# A nanobody interface with an Enterococcus YokE-like PH domain

The target was the YokE-like PH domain-containing protein from Enterococcus.

Target sequence: MLITKKWMDRLTGPYRSSGMFRCLAESQSLDSISSKVILLIDETKVTILFLNFFQTKVIDHLTYERTVIEEEQVALGGGLSVVWRFSAGRKHWRFRIMKKIIPLGDEQREFLMQLE

Starting nanobody, numbered sequentially rather than by an antibody scheme: EVQLVESGGGVVQPGGSLRLSCAASGFSFSRSLNYWYRQAAGIERELIASIFINGYTEYVDSVKGRFTISRDNSENTMYLQMNSLRAEDTGLYYCAAKRNTWFGATNYWGQGTLVTVSS

Here is the predicted structure of the unmutated complex.
């Protein structure tokens, strides 16, 4: 399996919205269906796409209105990554996001620029 | 105190069946990502089956249709049903679990159970 812009387009296609940003991340959340996820954000929503082990399919997804996100924190995760944490409803989410994934071009960086 | 203990390995003829079990203690399989790996002599350990928290299952092509991963949450036990066994299925079979923590993921491994498929 190759992580590329084409791969990203294929997996995110059913979930695209205008003005959307996206990234590949590792979920470190206790309630996460899978360890690898694609995160999508736009002006109003955060969507979590849960990937299978081989990263060839989305096996489930969750979407939150950004207005229900609480306790949001963005911190350095070891120099090459950022840790994004937040609560939504009664769940705590923790994602590790690499700042650069070369075959994805600027996807990771553009996503991270949208986090406060 | 996390332990994974495999059982059910043995010697079987080609075409035969075995059921492997993996009993977990110190954490719940229902809230972890769970896997079976195998290792043949001279080869790197390979993933062969996964079961996700939502129940989605996934297999490598070489075992698809012959092996079935399942989980009994009330017994905190994972299983691998192996049917139509072939000589190339011989190897050491490991169960594994990935459990998320606040600082990342921790992977746990069992000791392995040997499966020998021979005439």

All structures and binding effects described here came from computation, and none was measured.

## CDR2 and the surrounding contacts

The first trial, F52Y+I53L+W102R, left the modelled interaction about as strong as before. In the binder's CDR2, F52 had packed against target S34, N52, F53 and I59; tyrosine exchanged the F53 packing for a hydrogen bond to that residue's backbone. Binder L53 reached target D31, while R102 in CDR3 placed a positive charge near target R85, where tryptophan had packed. Elsewhere, the binder gained a hydrogen bond to target D60 but lost its salt bridge to E26, along with bonds from its own E58 and N100 to the target backbone. Gains and losses may have cancelled. The starting nanobody remained the template, the design on which the next trial was built.

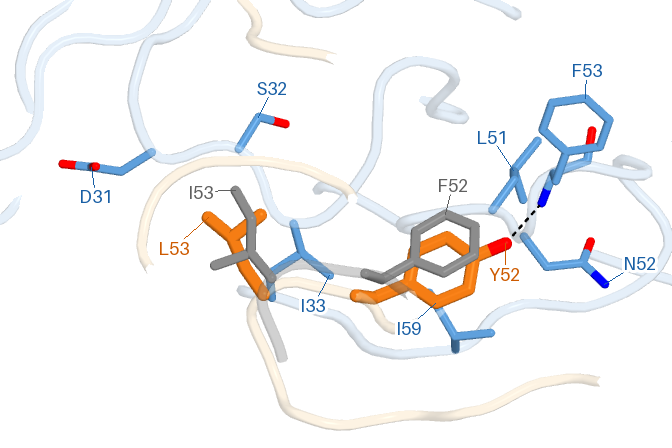
F52Y+I53L beside target D31, N52, F53 and I59, with old side chains in gray, new ones in orange and target residues in blue. These views use one predicted model apiece and draw its polar contacts as dashes; the discussion ignores those that don't recur across predictions.

F52H+W102E was expected to hurt badly and was dropped. No reliable binding arrangement emerged, so the new contacts were unknown. Glutamate might seem a good partner for target R85, but it replaced a broad packing surface, while histidine put a smaller, more polar ring at the site beside target F53 and I59. Either replacement could have been responsible.

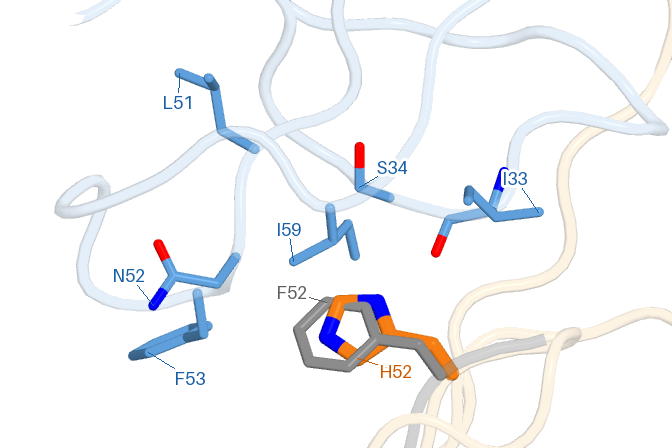
F52H near target S34, N52, F53 and I59.

With Y56Q alone, the modelled interaction became much weaker. The template's Y56 had rested against target I59, and the variant could not be placed with confidence. Glutamine is polar and flexible, so it probably could not cover that hydrophobic side chain as a flat aromatic ring did. Tyrosine stayed.

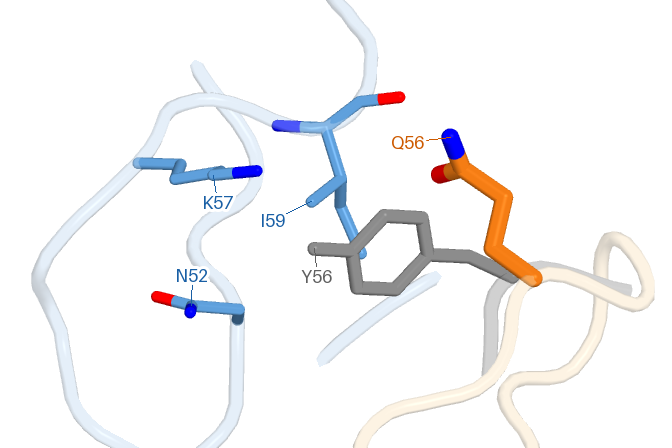
Y56Q overlaid on the template's pose, with target N52, K57 and I59.

Y35F+F52M+Y56L also weakened the modelled interaction greatly and was discarded. Binder Y35 and F52 had both packed against target F53, and binder Y56 against target I59. All the new side chains were hydrophobic, yet the complex had no dependable pose. This suggested that ring shape, or a tyrosine hydroxyl, mattered beyond general greasiness, although the trial did not show at which position.

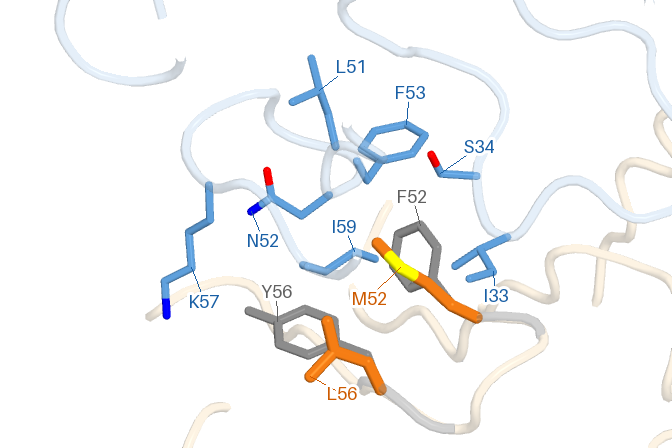
F52M+Y56L superimposed on the template's pose, near target S34, F53 and I59.

The next pair, S50R+G104D, was expected to hurt severely, and the template stood. Binder S50 had only grazed target F53, as binder G104 had target Q28 and R94. The variant's placement was uncertain. Arginine may have crowded the aromatic contacts, or aspartate may have restricted a loop that relied on glycine's flexibility. A small residue with little contact does not necessarily mark free space.

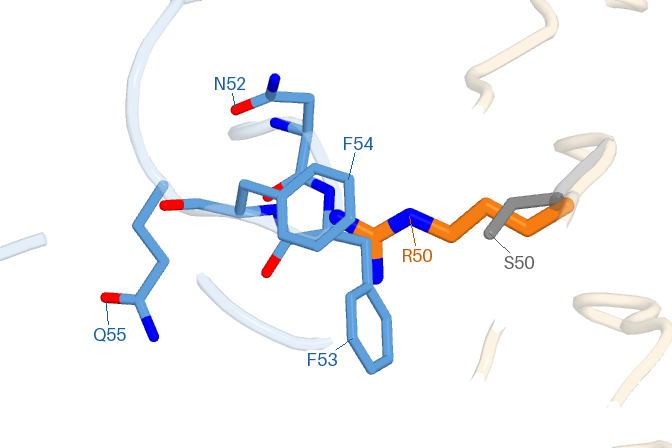
S50R laid onto the template's pose beside target N52, F53, F54 and Q55.

Tried by itself, I53L made the modelled interaction stronger. The binder's isoleucine had barely reached target S32 and I33, whereas leucine packed against target D31. The two side chains are isomers, but leucine branches one carbon farther from the backbone, which probably put its bulk where this target loop could meet it. This variant became the template.

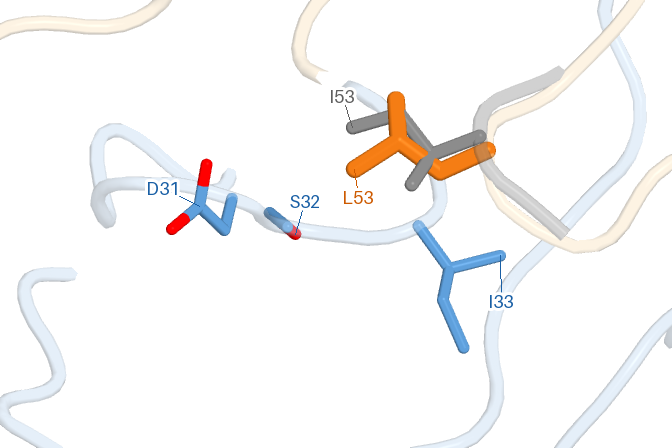
I53L next to target D31, S32 and I33.

Y35V+L53I+Y56R produced a far weaker modelled interaction and was set aside. It reversed the leucine replacement beside target D31 and removed the rings that had lain against target F53 and I59. No trustworthy structure showed what took their place. Valine's short reach and arginine's charge both seemed poor matches for those hydrophobic partners, but their effects could not be separated from the reversal.

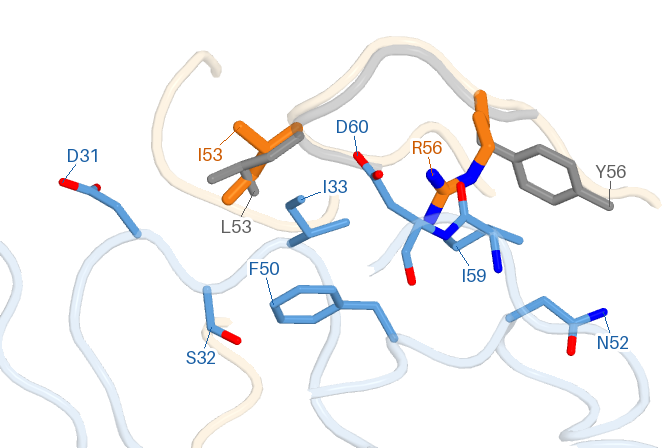
Y56R+L53I overlaid on the template's pose, with target D31, I33, I59 and D60.

F52M+L53K was expected to hurt a great deal, leaving the template unchanged. Binder L53 had packed against target D31, so lysine might in principle have formed a salt bridge there, but the prediction settled on no clear arrangement. A charge is costly to strip of water unless it is well paired, and methionine may also have filled the space between target S34, F53 and I59 less well than a ring.

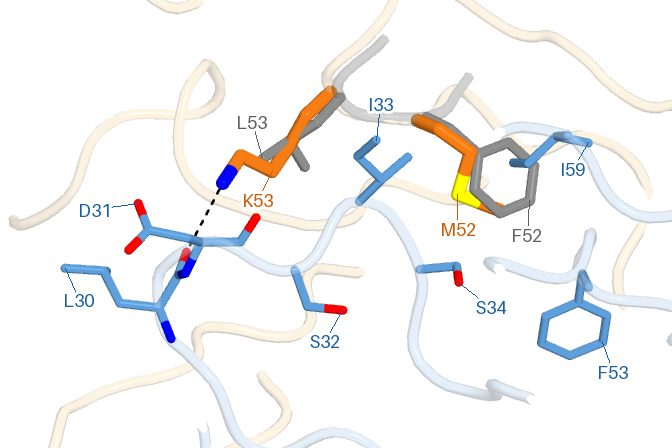
F52M+L53K among target D31, S34, F53 and I59.

When F52Y was made alone, the modelled interaction got weaker. As in the first trial, tyrosine gave up packing against target F53 and bonded to its backbone, while binder E58 lost its own bond to that backbone. New hydrogen bonds from binder N54 to target D60 and from binder Y56 to target K57 did not compensate. The hydroxyl may have displaced an existing partner while disturbing the ring's fit. Phenylalanine was retained.

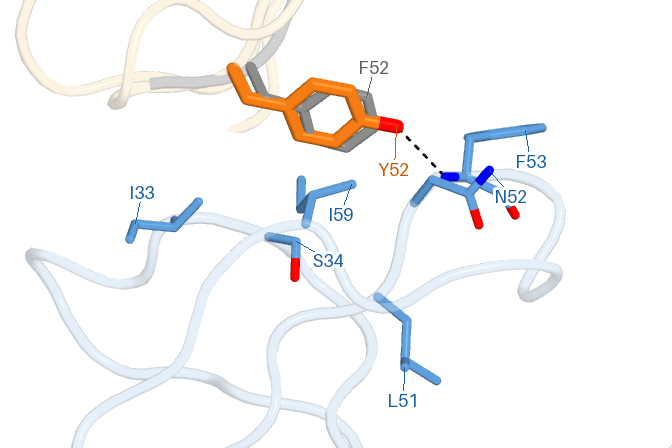
F52Y with target S34, N52, F53 and I59.

N54I+Y59R+W102L sharply weakened the modelled interaction and was not kept. In this template, binder N54 packed against target I33 and hydrogen-bonded to the backbone of target I59. Binder Y59 just brushed target F54, and binder W102 now lay against target H92. The variant's geometry was unresolved. Isoleucine's side chain cannot make asparagine's hydrogen bond, which offered one plausible cause among the three replacements.

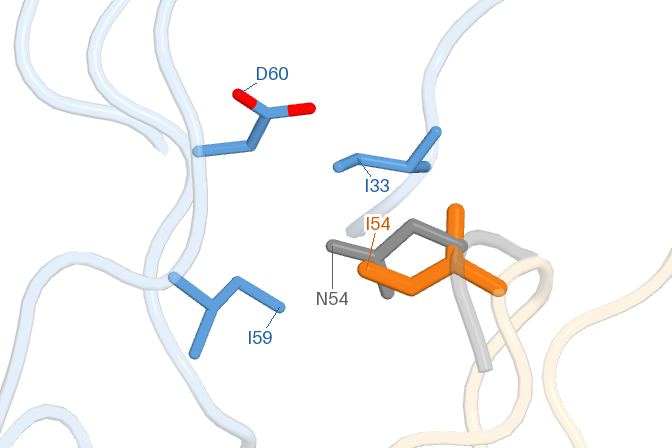
N54I beside target I33, I59 and D60.

## CDR1 against target S34, S35 and F53

The single replacement Y35E was expected to hurt greatly. The binder's tyrosine had packed against target F53, which glutamate scarcely touched. Binder L33 also lost its packing with target S34 and S35, and framework L47 lost target F54, although binder L53 gained target I33. Putting a charge in place of the ring apparently loosened the surrounding patch as well. The template kept Y35.

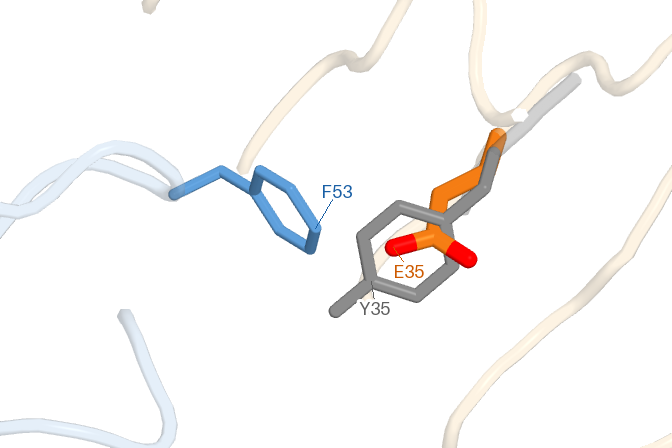
Y35E and target F53.

L33I+W102S strengthened the modelled interaction, and both replacements entered the template. Binder I33 packed against target S34 and S35 just as leucine had, while S102 gave up tryptophan's contact with target H92 and found no lasting partner. The contacts did not explain the gain. Isoleucine might have fitted more snugly, or CDR3 might have settled better without a bulky ring, but neither replacement was tested alone.

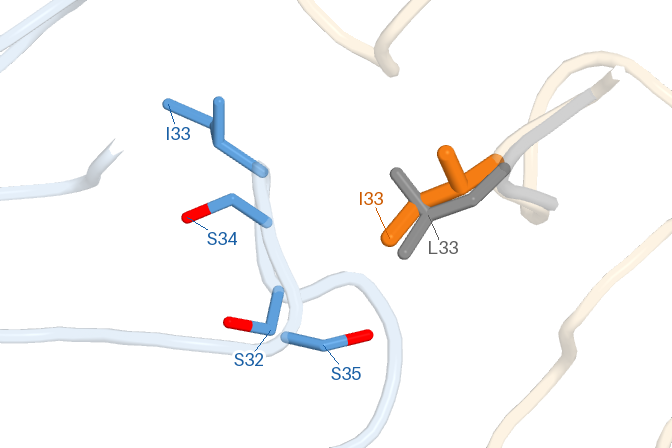
L33I alongside target S32, I33, S34 and S35.

After I33L+L53I+N107E, the modelled interaction was much weaker, so the template held. Binder position 33 still met target S34 and S35, while binder position 53 shifted from target D31 to I33. Binder position 107 had no stable contact before or after, and the backbone of binder S102 gained a hydrogen bond to target R94. The result agreed with the earlier preference for leucine at 53, but these modest rearrangements did not account for its size.

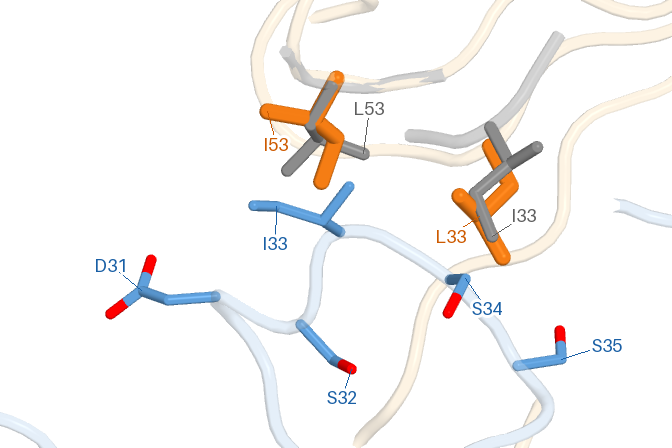
I33L+L53I near target D31, I33, S34 and S35.

## The polar contacts and neighbouring loop positions

E58Y+K98L was expected to hurt heavily and was rejected. Binder E58 had hydrogen-bonded to target N52 and the backbone of F53, besides packing against target N52 and F54. Binder K98 had both packed against and bonded to target S35. No convincing pose remained. Tyrosine cannot reproduce a carboxylate's geometry and leucine's side chain cannot donate a hydrogen bond, so lost polar pairing was a likely explanation.

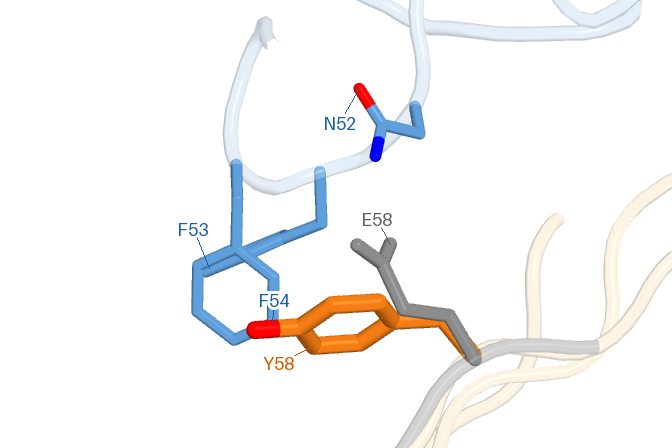
E58Y superimposed on the template's pose, with target N52, F53 and F54.

R31Y+N54L+N100I left the modelled interaction far weaker and went no further. It removed the binder side chains that had formed a salt bridge with target D31 and hydrogen bonds to the backbones of target I59 and S29, respectively. The variant could not be positioned reliably. Polar contacts help fix one surface against another, and more hydrophobic side chains probably could not supply that alignment.

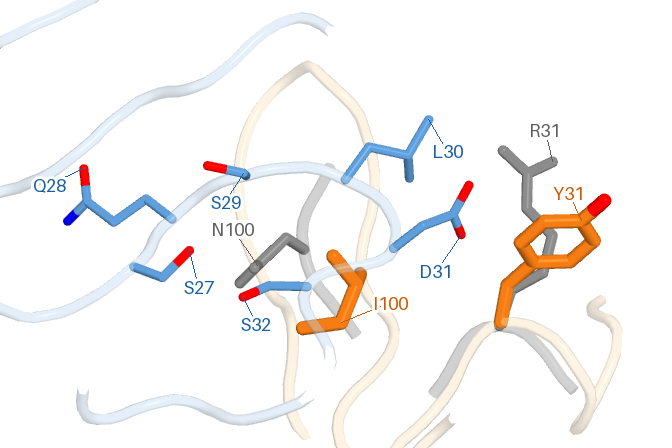
N100I+R31Y laid onto the template's pose, near target Q28, S29 and D31.

F29L+A105S+T106S was expected to help, and it became the template. None of these binder positions had a persistent target contact before or after, so direct contacts offered no explanation. The smaller residue in CDR1 or the serines in CDR3 may have adjusted how the loops presented their other side chains, but no single replacement could be credited.

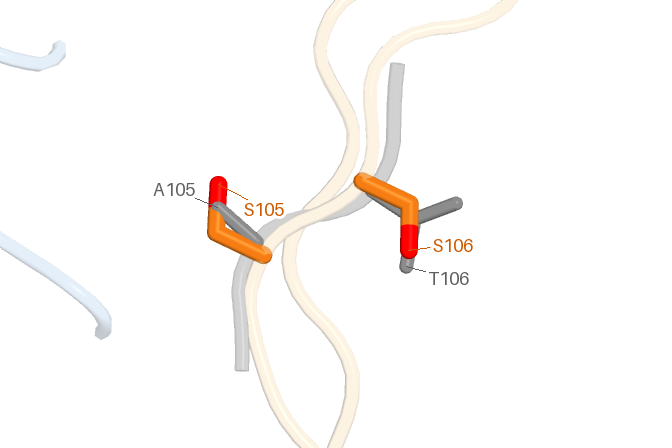
A105S+T106S in the binder, with no target residue close enough to be drawn.

With R31P+Y35F, the modelled interaction became much weaker, and the template was kept. Binder P31 hardly reached target D31, with which arginine had formed a salt bridge, and binder L53 lost its packing against target S32. Binder F35 still packed against target F53. The lost charge and proline's constrained backbone made R31P the likelier cause, although a role for the Y35 hydroxyl could not be excluded.

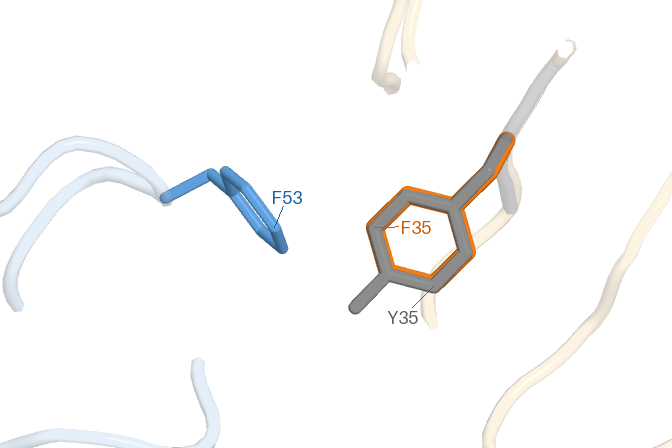
Y35F beside target F53.

## The whole interface

The best design carried F29L+L33I+I53L+W102S+A105S+T106S. Its modelled interaction was far stronger than the starting nanobody's, and its interface was predicted with confidence.

Final sequence: EVQLVESGGGVVQPGGSLRLSCAASGFSLSRSINYWYRQAAGIERELIASIFLNGYTEYVDSVKGRFTISRDNSENTMYLQMNSLRAEDTGLYYCAAKRNTSFGSSNYWGQGTLVTVSS

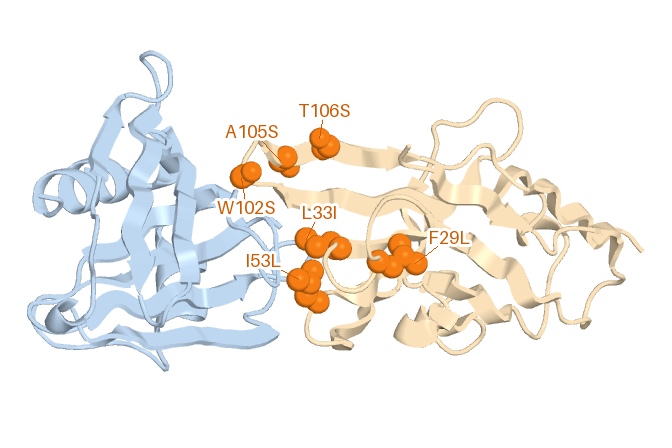
The final complex, with the target in pale blue, the binder in pale orange and side chains that differ from the start as orange spheres.

The predictions favored a binder that covered target F53, F54 and I59 with well-shaped nonpolar surfaces. Binder Y35, F52 and Y56 supplied the rings, supported by framework L47 and V60. Along target D31 to S35, the favored binder residues were aliphatic: leucine at 53, which helped on its own, and isoleucine at 33, which was favored only in combination with serine at 102.

Around that packing, the predictions favored keeping specific polar partners: binder R31 for target D31, K98 for target E26 and S35, E58 for target N52 and the F53 backbone, and N54 and N100 for the target backbone at I59, S27 and S29. The evidence for these came from combined replacements, so their individual importance remained uncertain.

The clearest things to avoid, according to the predictions, were glutamate at binder position 35, glutamine at 56 and an added hydroxyl at 52. Combinations that traded the polar partners for hydrophobic residues, or put charges at the binder's small S50 and G104, were also expected to hurt.